Fitting a nanobody to a bacterial response regulator

How does a protein grip a surface where oily and charged side chains lie side by side? Burying the oily ones is generally favorable, but any polar group stripped of water needs a new partner. That is the problem posed by our target, a two-component response regulator from Paeniglutamicibacter gangotriensis, at a site made of helices and loops.

Here is the target, possibly one domain of the full protein: MDRPCAVDVRAPRVAREATAQLSVRETDVLILLGAGFSNAQIGSRVHLTEDTVKGHVSAILLKLGAGNQVQAAVVAHQAGLVPPGS

Our binder starts as this nanobody: DVQLVESGGGLVQAGGSLRLSCAASGFTYESIMEYWGRQAPGKGREWVSGIIRVADLPAYASSVKGRFTISRDNAKNTLYLQMNNLKPEDTALYYCVKQVLVPLPGSGGTAQFDYWGQGTQVTVSS

Predicted complex (target, then binder):
């Protein structure tokens, strides 16, 4: 039951409010990250270098208050940006 | 002005097939995900299958994987669900959802909107 997380991202409304801070491009990156794509794979899909993708990921983490990509992916799932159970 | 219309439901015997359609009209912004959900009598809503638009990636709930196939006709702006080997537990009201992301120029952020169809009934007799 108690699986500590820095932020309670299981509430869909809270997660959607957090992701509303993201631009369209940052949201595209978050969706792919939540779908399990690597930074290199994300870059290929959205036509960005891996280094640029890393910059977007850093901005996403800051805006979401997430400590790492796994926490950001949890937020993406809770916001309904990726299929449940992915 | 925005409209989602499902069709293709009906009564079918177990083991049979149906193809559902969701025709979309009046949308200005591209979707981030389009999906099918279902709701059986007296039960909560269940996510069934969707397409993640930026990844061009179909996804399926484990209960339907291998039996259902999702696809899209971009020219008709229509989402399909091919349902094969239907089982009585697939009986439900099937609805489509289109999730769109609208940029907010003033803030640099975005707004997410979910649009829901009315649904089409699928009944699988044993």
């Amino acid at each position: 039951m108690d699986r500590p997380c820095a932020v309670d991202v299981r509430a869909p409304r809270v997660a959607r409010e957090a992701t509303a801070q993201l631009s369209v491009r940052e949201t595209d990156v978050l969706i792919l990250l939540g779908a399990g794509f690597s930074n290199a794979q994300i870059g290929s899909r959205v036509h960005l270098t891996e280094d640029t993708v890393k910059g977007h990921v850093s901005a996403i983490l800051l805006k979401l208050g997430a400590g790492n990509q796994v926490q950001a992916a949890v937020v993406a799932h809770q916001a309904g940006l990726v299929p449940p159970g992915s | 002005d925005v409209q989602l219309v499902e069709s293709g439901g009906g009564l079918v015997q177990a083991g049979g097939s149906l193809r559902l359609s969701c025709a979309a009209s009046g949308f200005t912004y591209e979707s981030i995900m389009e999906y099918w959900g279902r709701q059986a009598p007296g039960k909560g809503r269940e996510w069934v299958s969707g397409i993640i638009r930026v990844a061009d990636l179909p996804a399926y709930a484990s209960s339907v994987k291998g039996r259902f196939t999702i696809s899209r006709d971009n020219a008709k702006n229509t989402l399909y669900l091919q349902m094969n080997n239907l089982k009585p537990e697939d009986t439900a009201l099937y609805y489509c959802v289109k999730q769109v992301l609208v940029p907010l120029p003033g803030s640099g952020g975005t707004a997410q909107f979910d649009y829901w169809g009315q649904g089409t009934q699928v009944t699988v007799s044993s």

Every structure and every effect on binding here is a model's prediction, with nothing measured. Numbering runs sequentially along each chain, without an antibody scheme.

At the start, the binder's CDR1 loop meets target I31, V82 and P83. CDR2 stretches from target D28 and L32 to F37, R45 and P83, while CDR3 covers target R16, G80 and parts of the segment from A20 to T27. Each design is built on, and compared with, the best so far, which we call the working design.

We begin with V54I, Q99R and Q112I. Binder V54 rests on target D28, I31 and L32, Q99 hydrogen-bonds to the backbone of target G80, and Q112 lies against target R16. Predicted binding is stronger, so this becomes the working design. I54 additionally reaches target V46, binder I52 picks up target V82, and I112 stays on target R16. R99 keeps the backbone bond, despite the like charge of R16 nearby. Fuller packing may explain the gain, but we cannot credit any one mutation.

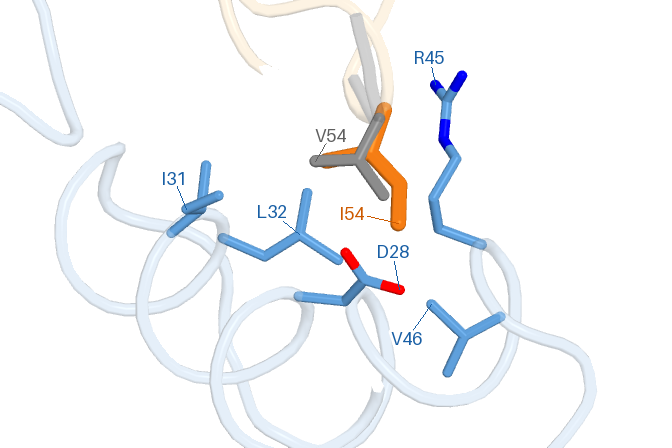
V54I among target D28, I31, L32 and V46, with the old side chain gray, the new one orange and target residues blue. Throughout, dashed lines are the polar contacts of just the one model drawn; the text counts only contacts that most of the models share.

Next come A55Y, A59M and L101W. A55 touches target F37 and forms a backbone hydrogen bond to target R45, A59 sits on target P83, and L101 covers target V24 and T27. The design comes out far behind in the prediction. The model cannot place it reliably, so we have no new contacts to read. All three side chains grow, making crowding a reasonable guess.

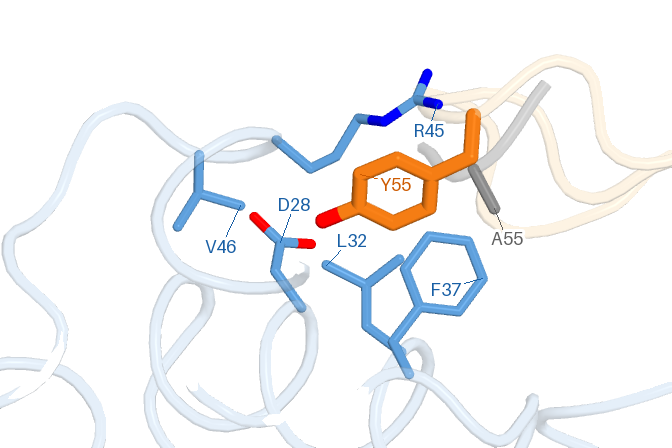
A55Y, laid onto the earlier design's pose, near target F37, R45 and V46.

Now take L57I and R99S. L57 only grazes target A35 and F37, while R99 bonds to target G80. Predicted binding is much weaker, and the binder's placement is uncertain. Serine is probably too short to reach that backbone, although the altered branching at position 57 could also contribute.

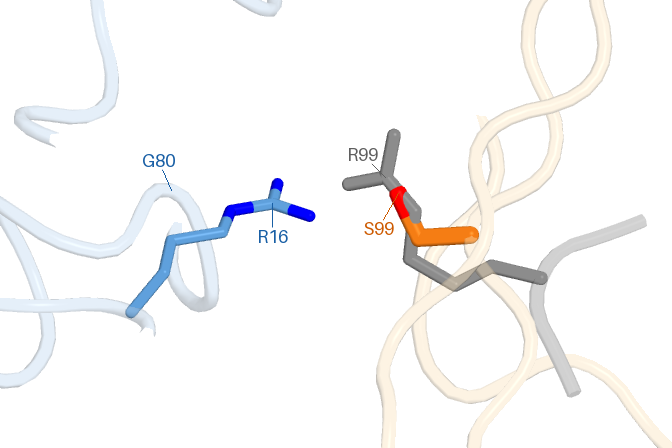
R99S with target R16 and G80.

What about I54M, G109P and T110S? I54 nestles among target D28, I31, L32 and V46, and G109 brushes target A20, Q21 and L22. T110 hydrogen-bonds to the backbone of target A20 and L22 and leans on S23 and V24. These mutations are expected to reduce affinity sharply. No dependable complex emerges. Proline may distort the loop that makes those bonds, but the other mutations remain suspects.

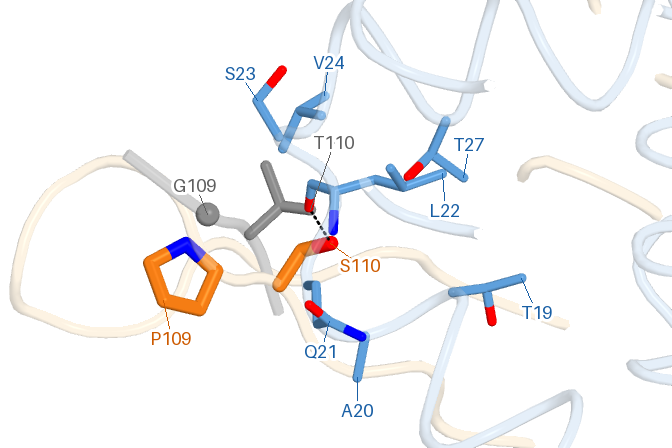
T110S and G109P beside the target segment from T19 to V24.

The next design reverts two positions, with I54V and R99Q, and adds P103R. Beforehand, I54 sits in its patch around target L32, R99 bonds to target G80, and P103 touches target V24. The prediction puts it far behind. V54 lacks the contacts with target I31 and V46, whereas Q99 and R103 retain target G80 and V24, respectively. Thinner packing or a charge against valine could be responsible.

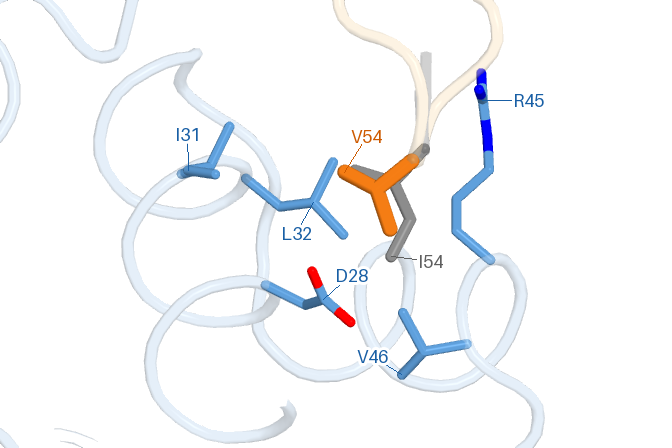
I54V with target D28, I31, L32 and V46.

Turn to CDR1, with E30H and I32T. E30 has no lasting contact, and binder I32 lies on target I31. This pair comes out ahead in the prediction and joins the working design. H30 now lies against target V24 and D28 and hydrogen-bonds to D28, while T32 keeps target I31. Elsewhere, I112 gains target L81, as I52 and P103 let go of target V82 and V24. Replacing an acid with a hydrogen-bond donor near an aspartate plausibly helps, though neither mutation is tested alone.

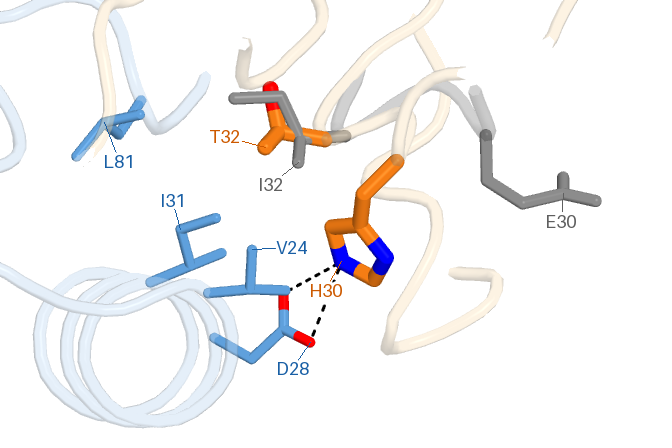
I32T and E30H with target V24, D28 and I31.

From there we try I54Y and A59S. I54 here contacts target D28, L32 and V46, and A59 rests on target P83. Predicted binding is far weaker. Y54 keeps those neighbors and adds target R45, including a backbone hydrogen bond, but S59 only skims target P83 and binder M33 loses target V82. The loosened hold on that nonpolar stretch may outweigh what tyrosine adds.

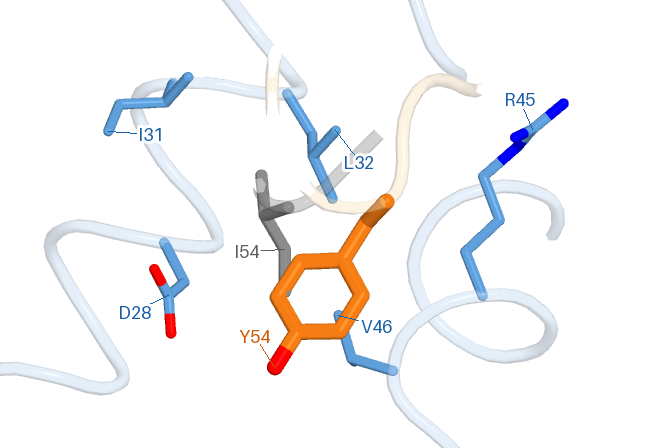
I54Y with target D28, L32, R45 and V46.

Consider I112Q alone, restoring the original residue where isoleucine touches target R16 and L81. Predicted binding is essentially unchanged, and the working design keeps I112. Glutamine retains both contacts and adds hydrogen bonds to target R16 and the backbone of target A79. Those bonds may only repay the cost of taking an amide out of water. This also suggests that our first gain owed more to position 54 or 99.

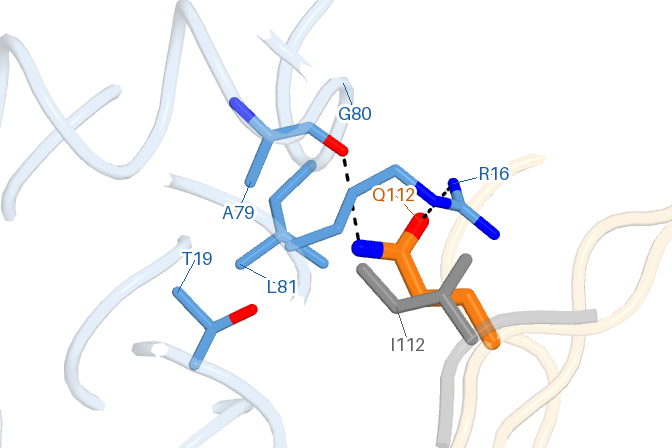
I112Q with target R16, A79 and L81.

Now put a charge there, with I112D alongside L104T. I112 spans target R16 and L81, and L104 scarcely meets target A20. This design falls behind in the prediction. D112 forms a salt bridge with target R16 but gives up isoleucine's packing, and T104 finds no steady partner. A salt bridge may be poor compensation for that packing, though L104T could share the blame.

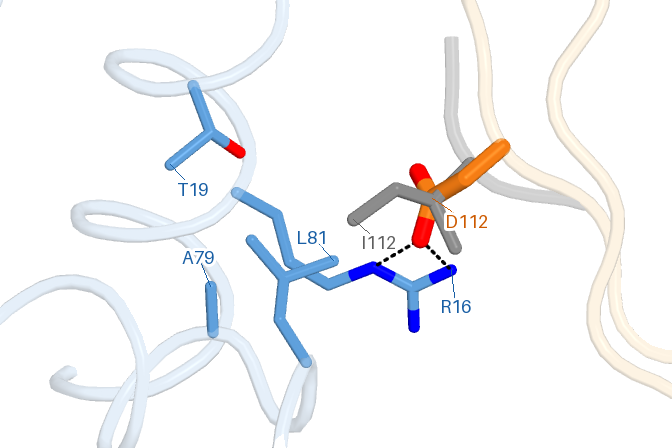
I112D with target R16, A79 and L81.

Our next combination is I52G, G108A and G109F. I52 presses on target P83, while the two glycines lightly brush the target between A20 and S23. A large drop in affinity is expected, and the model settles on no trustworthy arrangement. Removing a side chain could leave a gap over the proline, and replacing glycines could deny CDR3 a turn it needs.

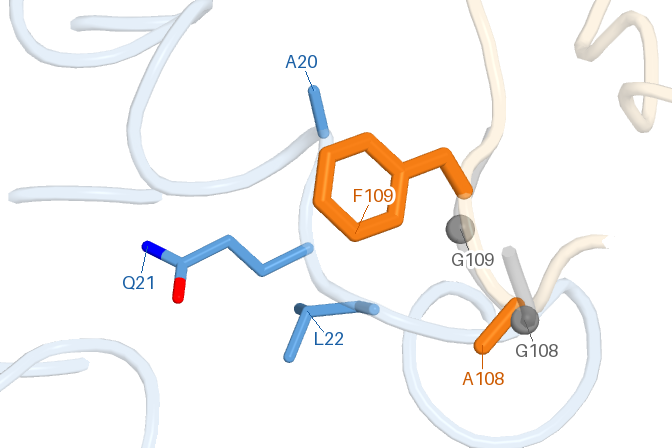
G109F and G108A near target A20, Q21 and L22.

I52L by itself simply moves a branch in the side chain that touches target P83. Predicted binding is weaker. Leucine keeps that contact and adds target I31, while target V24 trades packing with binder T110 for packing with P103 and gains a backbone hydrogen bond from T110. These contacts do not clearly explain the loss; perhaps isoleucine's shape fits better.

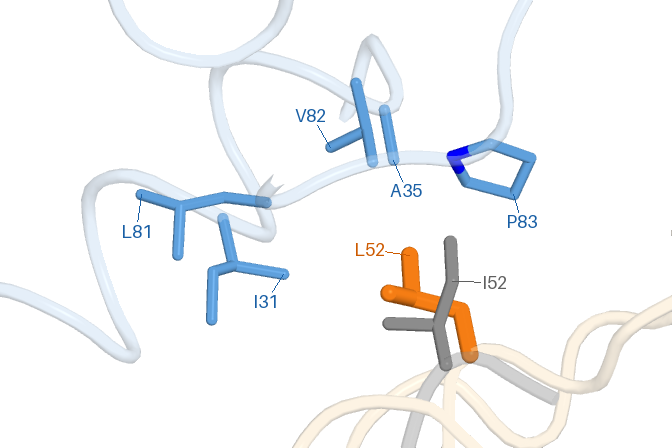
I52L with target I31, V82 and P83.

Then we have A59W and R99E, replacing the alanine on target P83 and the arginine that bonds to target G80 near R16. The pair lands far behind in the prediction. W59 still touches the proline, but E99 hardly reaches the glycine. An acid might seem a natural neighbor for target R16, yet glutamate cannot donate a hydrogen bond to a backbone carbonyl. That, or tryptophan's bulk, may account for the result.

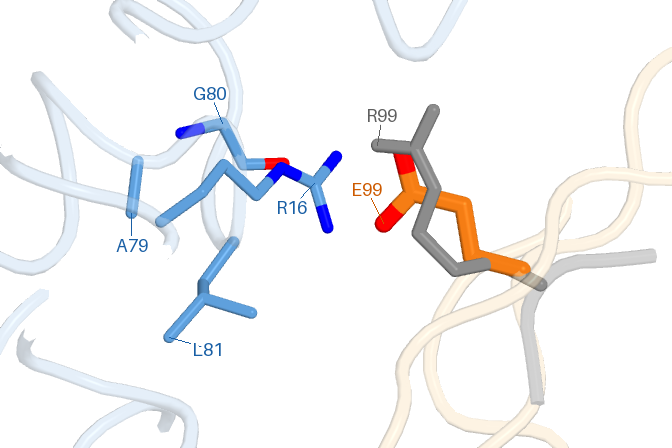
R99E with target R16 and G80.

Back at position 112, I112Y puts a ring where isoleucine meets target R16 and L81. It is expected to reduce affinity greatly. Tyrosine touches both residues, and binder R99 is no longer close to target R16, so the contacts offer no obvious cause. Since isoleucine and glutamine are both tolerated, the ring may simply be too large.

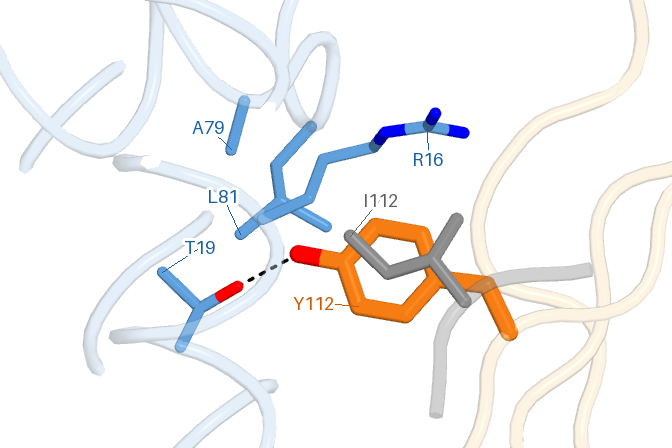
I112Y with target R16, T19 and L81.

R99K keeps the positive charge but changes the group that bonds to target G80. The design comes out behind in the prediction. Lysine makes only glancing contact with that glycine, and binder I112 loses target R16. Charge alone therefore seems insufficient. Arginine and glutamine both make the backbone bond, suggesting that the donor's geometry matters.

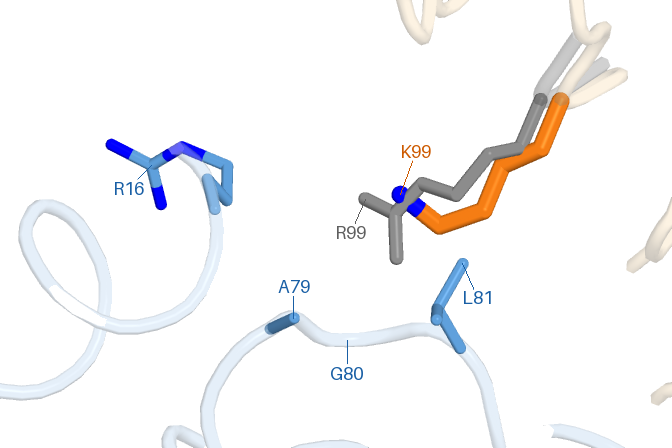
R99K with target R16, A79 and G80.

Now consider R53I, at a CDR2 position with no persistent target contact. Predicted binding is stronger, and the working design takes on I53. Isoleucine makes no persistent contact either, so the interface does not explain the gain. An indirect effect on loop shape or overall charge is possible.

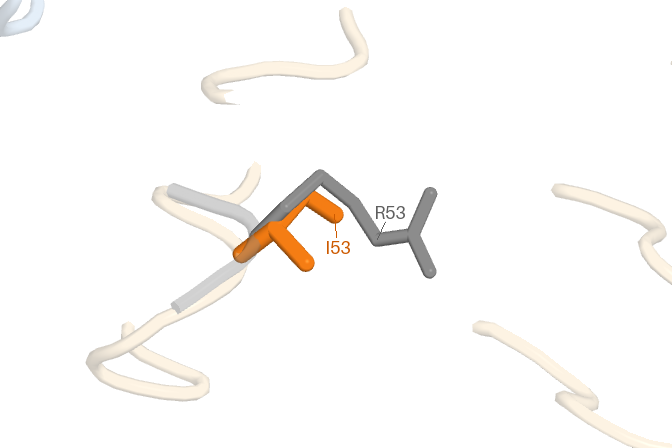
R53I, with no target residue near enough to be drawn.

To that we add T32P, D56R and L101M. Binder T32 touches target I31, D56 grazes target R45, and L101 lies across target V24 and T27. The trio is expected to reduce affinity. P32 and M101 keep their partners and R56 has none that lasts. Other contacts shift, with binder A59 leaving target P83 and T110 leaving target S23. The binder may sit less comfortably, but we cannot tell which mutation is responsible.

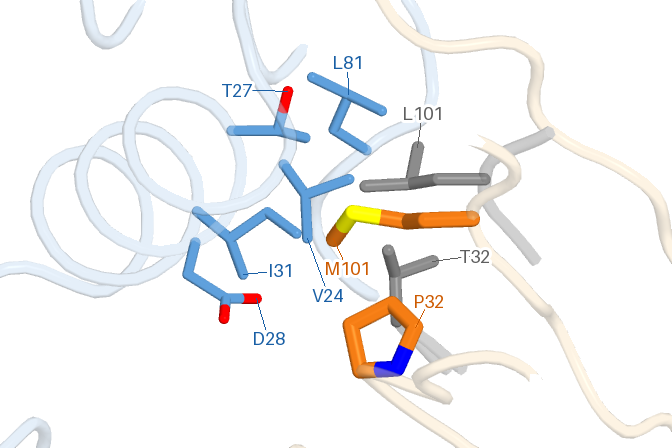
L101M and T32P with target V24, T27 and I31.

L101H changes only the leucine over target V24 and T27. Predicted binding is much weaker. Histidine keeps target T27 but loses V24, I54 loses target V46, and I112 loses target R16 and L81. A polar ring probably suits this spot poorly, with effects that spread across the interface.

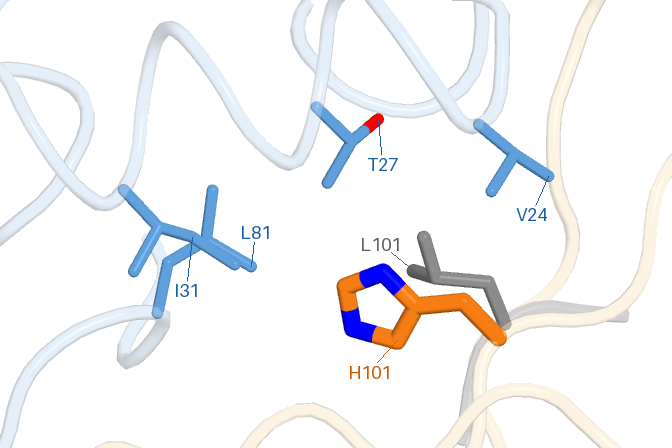
L101H with target V24, T27 and L81.

Take H30R, T32K and L101F together. H30 bonds to target D28 and touches V24, T32 meets target I31, and L101 covers target V24 and T27. The prediction leaves this design far behind, without a reliable bound structure. Two long cations and a rigid ring may overcrowd one face of the target helix.

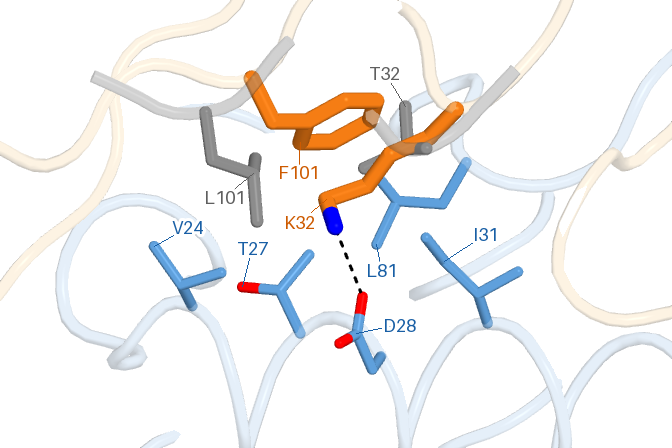
L101F and T32K with target V24, T27, D28 and I31.

The best design overall thus carries E30H, I32T, R53I, V54I, Q99R and Q112I. Its predicted binding is far stronger than that of the starting nanobody, and its interface is modelled with confidence.

Its sequence is: DVQLVESGGGLVQAGGSLRLSCAASGFTYHSTMEYWGRQAPGKGREWVSGIIIIADLPAYASSVKGRFTISRDNAKNTLYLQMNNLKPEDTALYYCVKRVLVPLPGSGGTAIFDYWGQGTQVTVSS

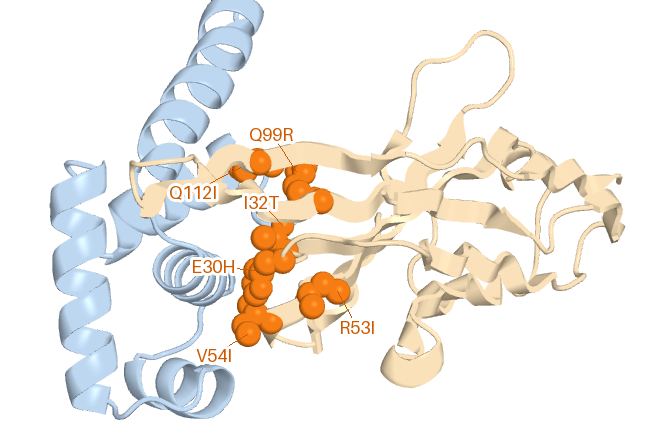
The whole final complex, with the target pale blue, the binder pale orange and side chains that differ from the start as orange spheres.

So what does this target want? The predictions favor medium-sized aliphatic side chains on its helices, with binder I54 against target D28, I31, L32 and V46, and L101 over target V24 and T27. Around target P83 they favor keeping binder I52 and a small A59, alongside M33 and W47, which were never varied. Position 112 accepts isoleucine or glutamine, and position 53 does better with isoleucine than arginine, for reasons unseen.

The favored polar contacts are binder H30 to target D28, R99 to the backbone of target G80, the A55 backbone to target R45, and T110 to the backbone of target A20 and L22. The clearest things to avoid, on these predictions, are histidine at binder position 101, tyrosine at 112, lysine at 99 and leucine at 52. More tentatively, since the mutations came in groups, the predictions discourage bulk at 55 and 59, acids at 99 and 112, and replacing the glycines at 108 and 109.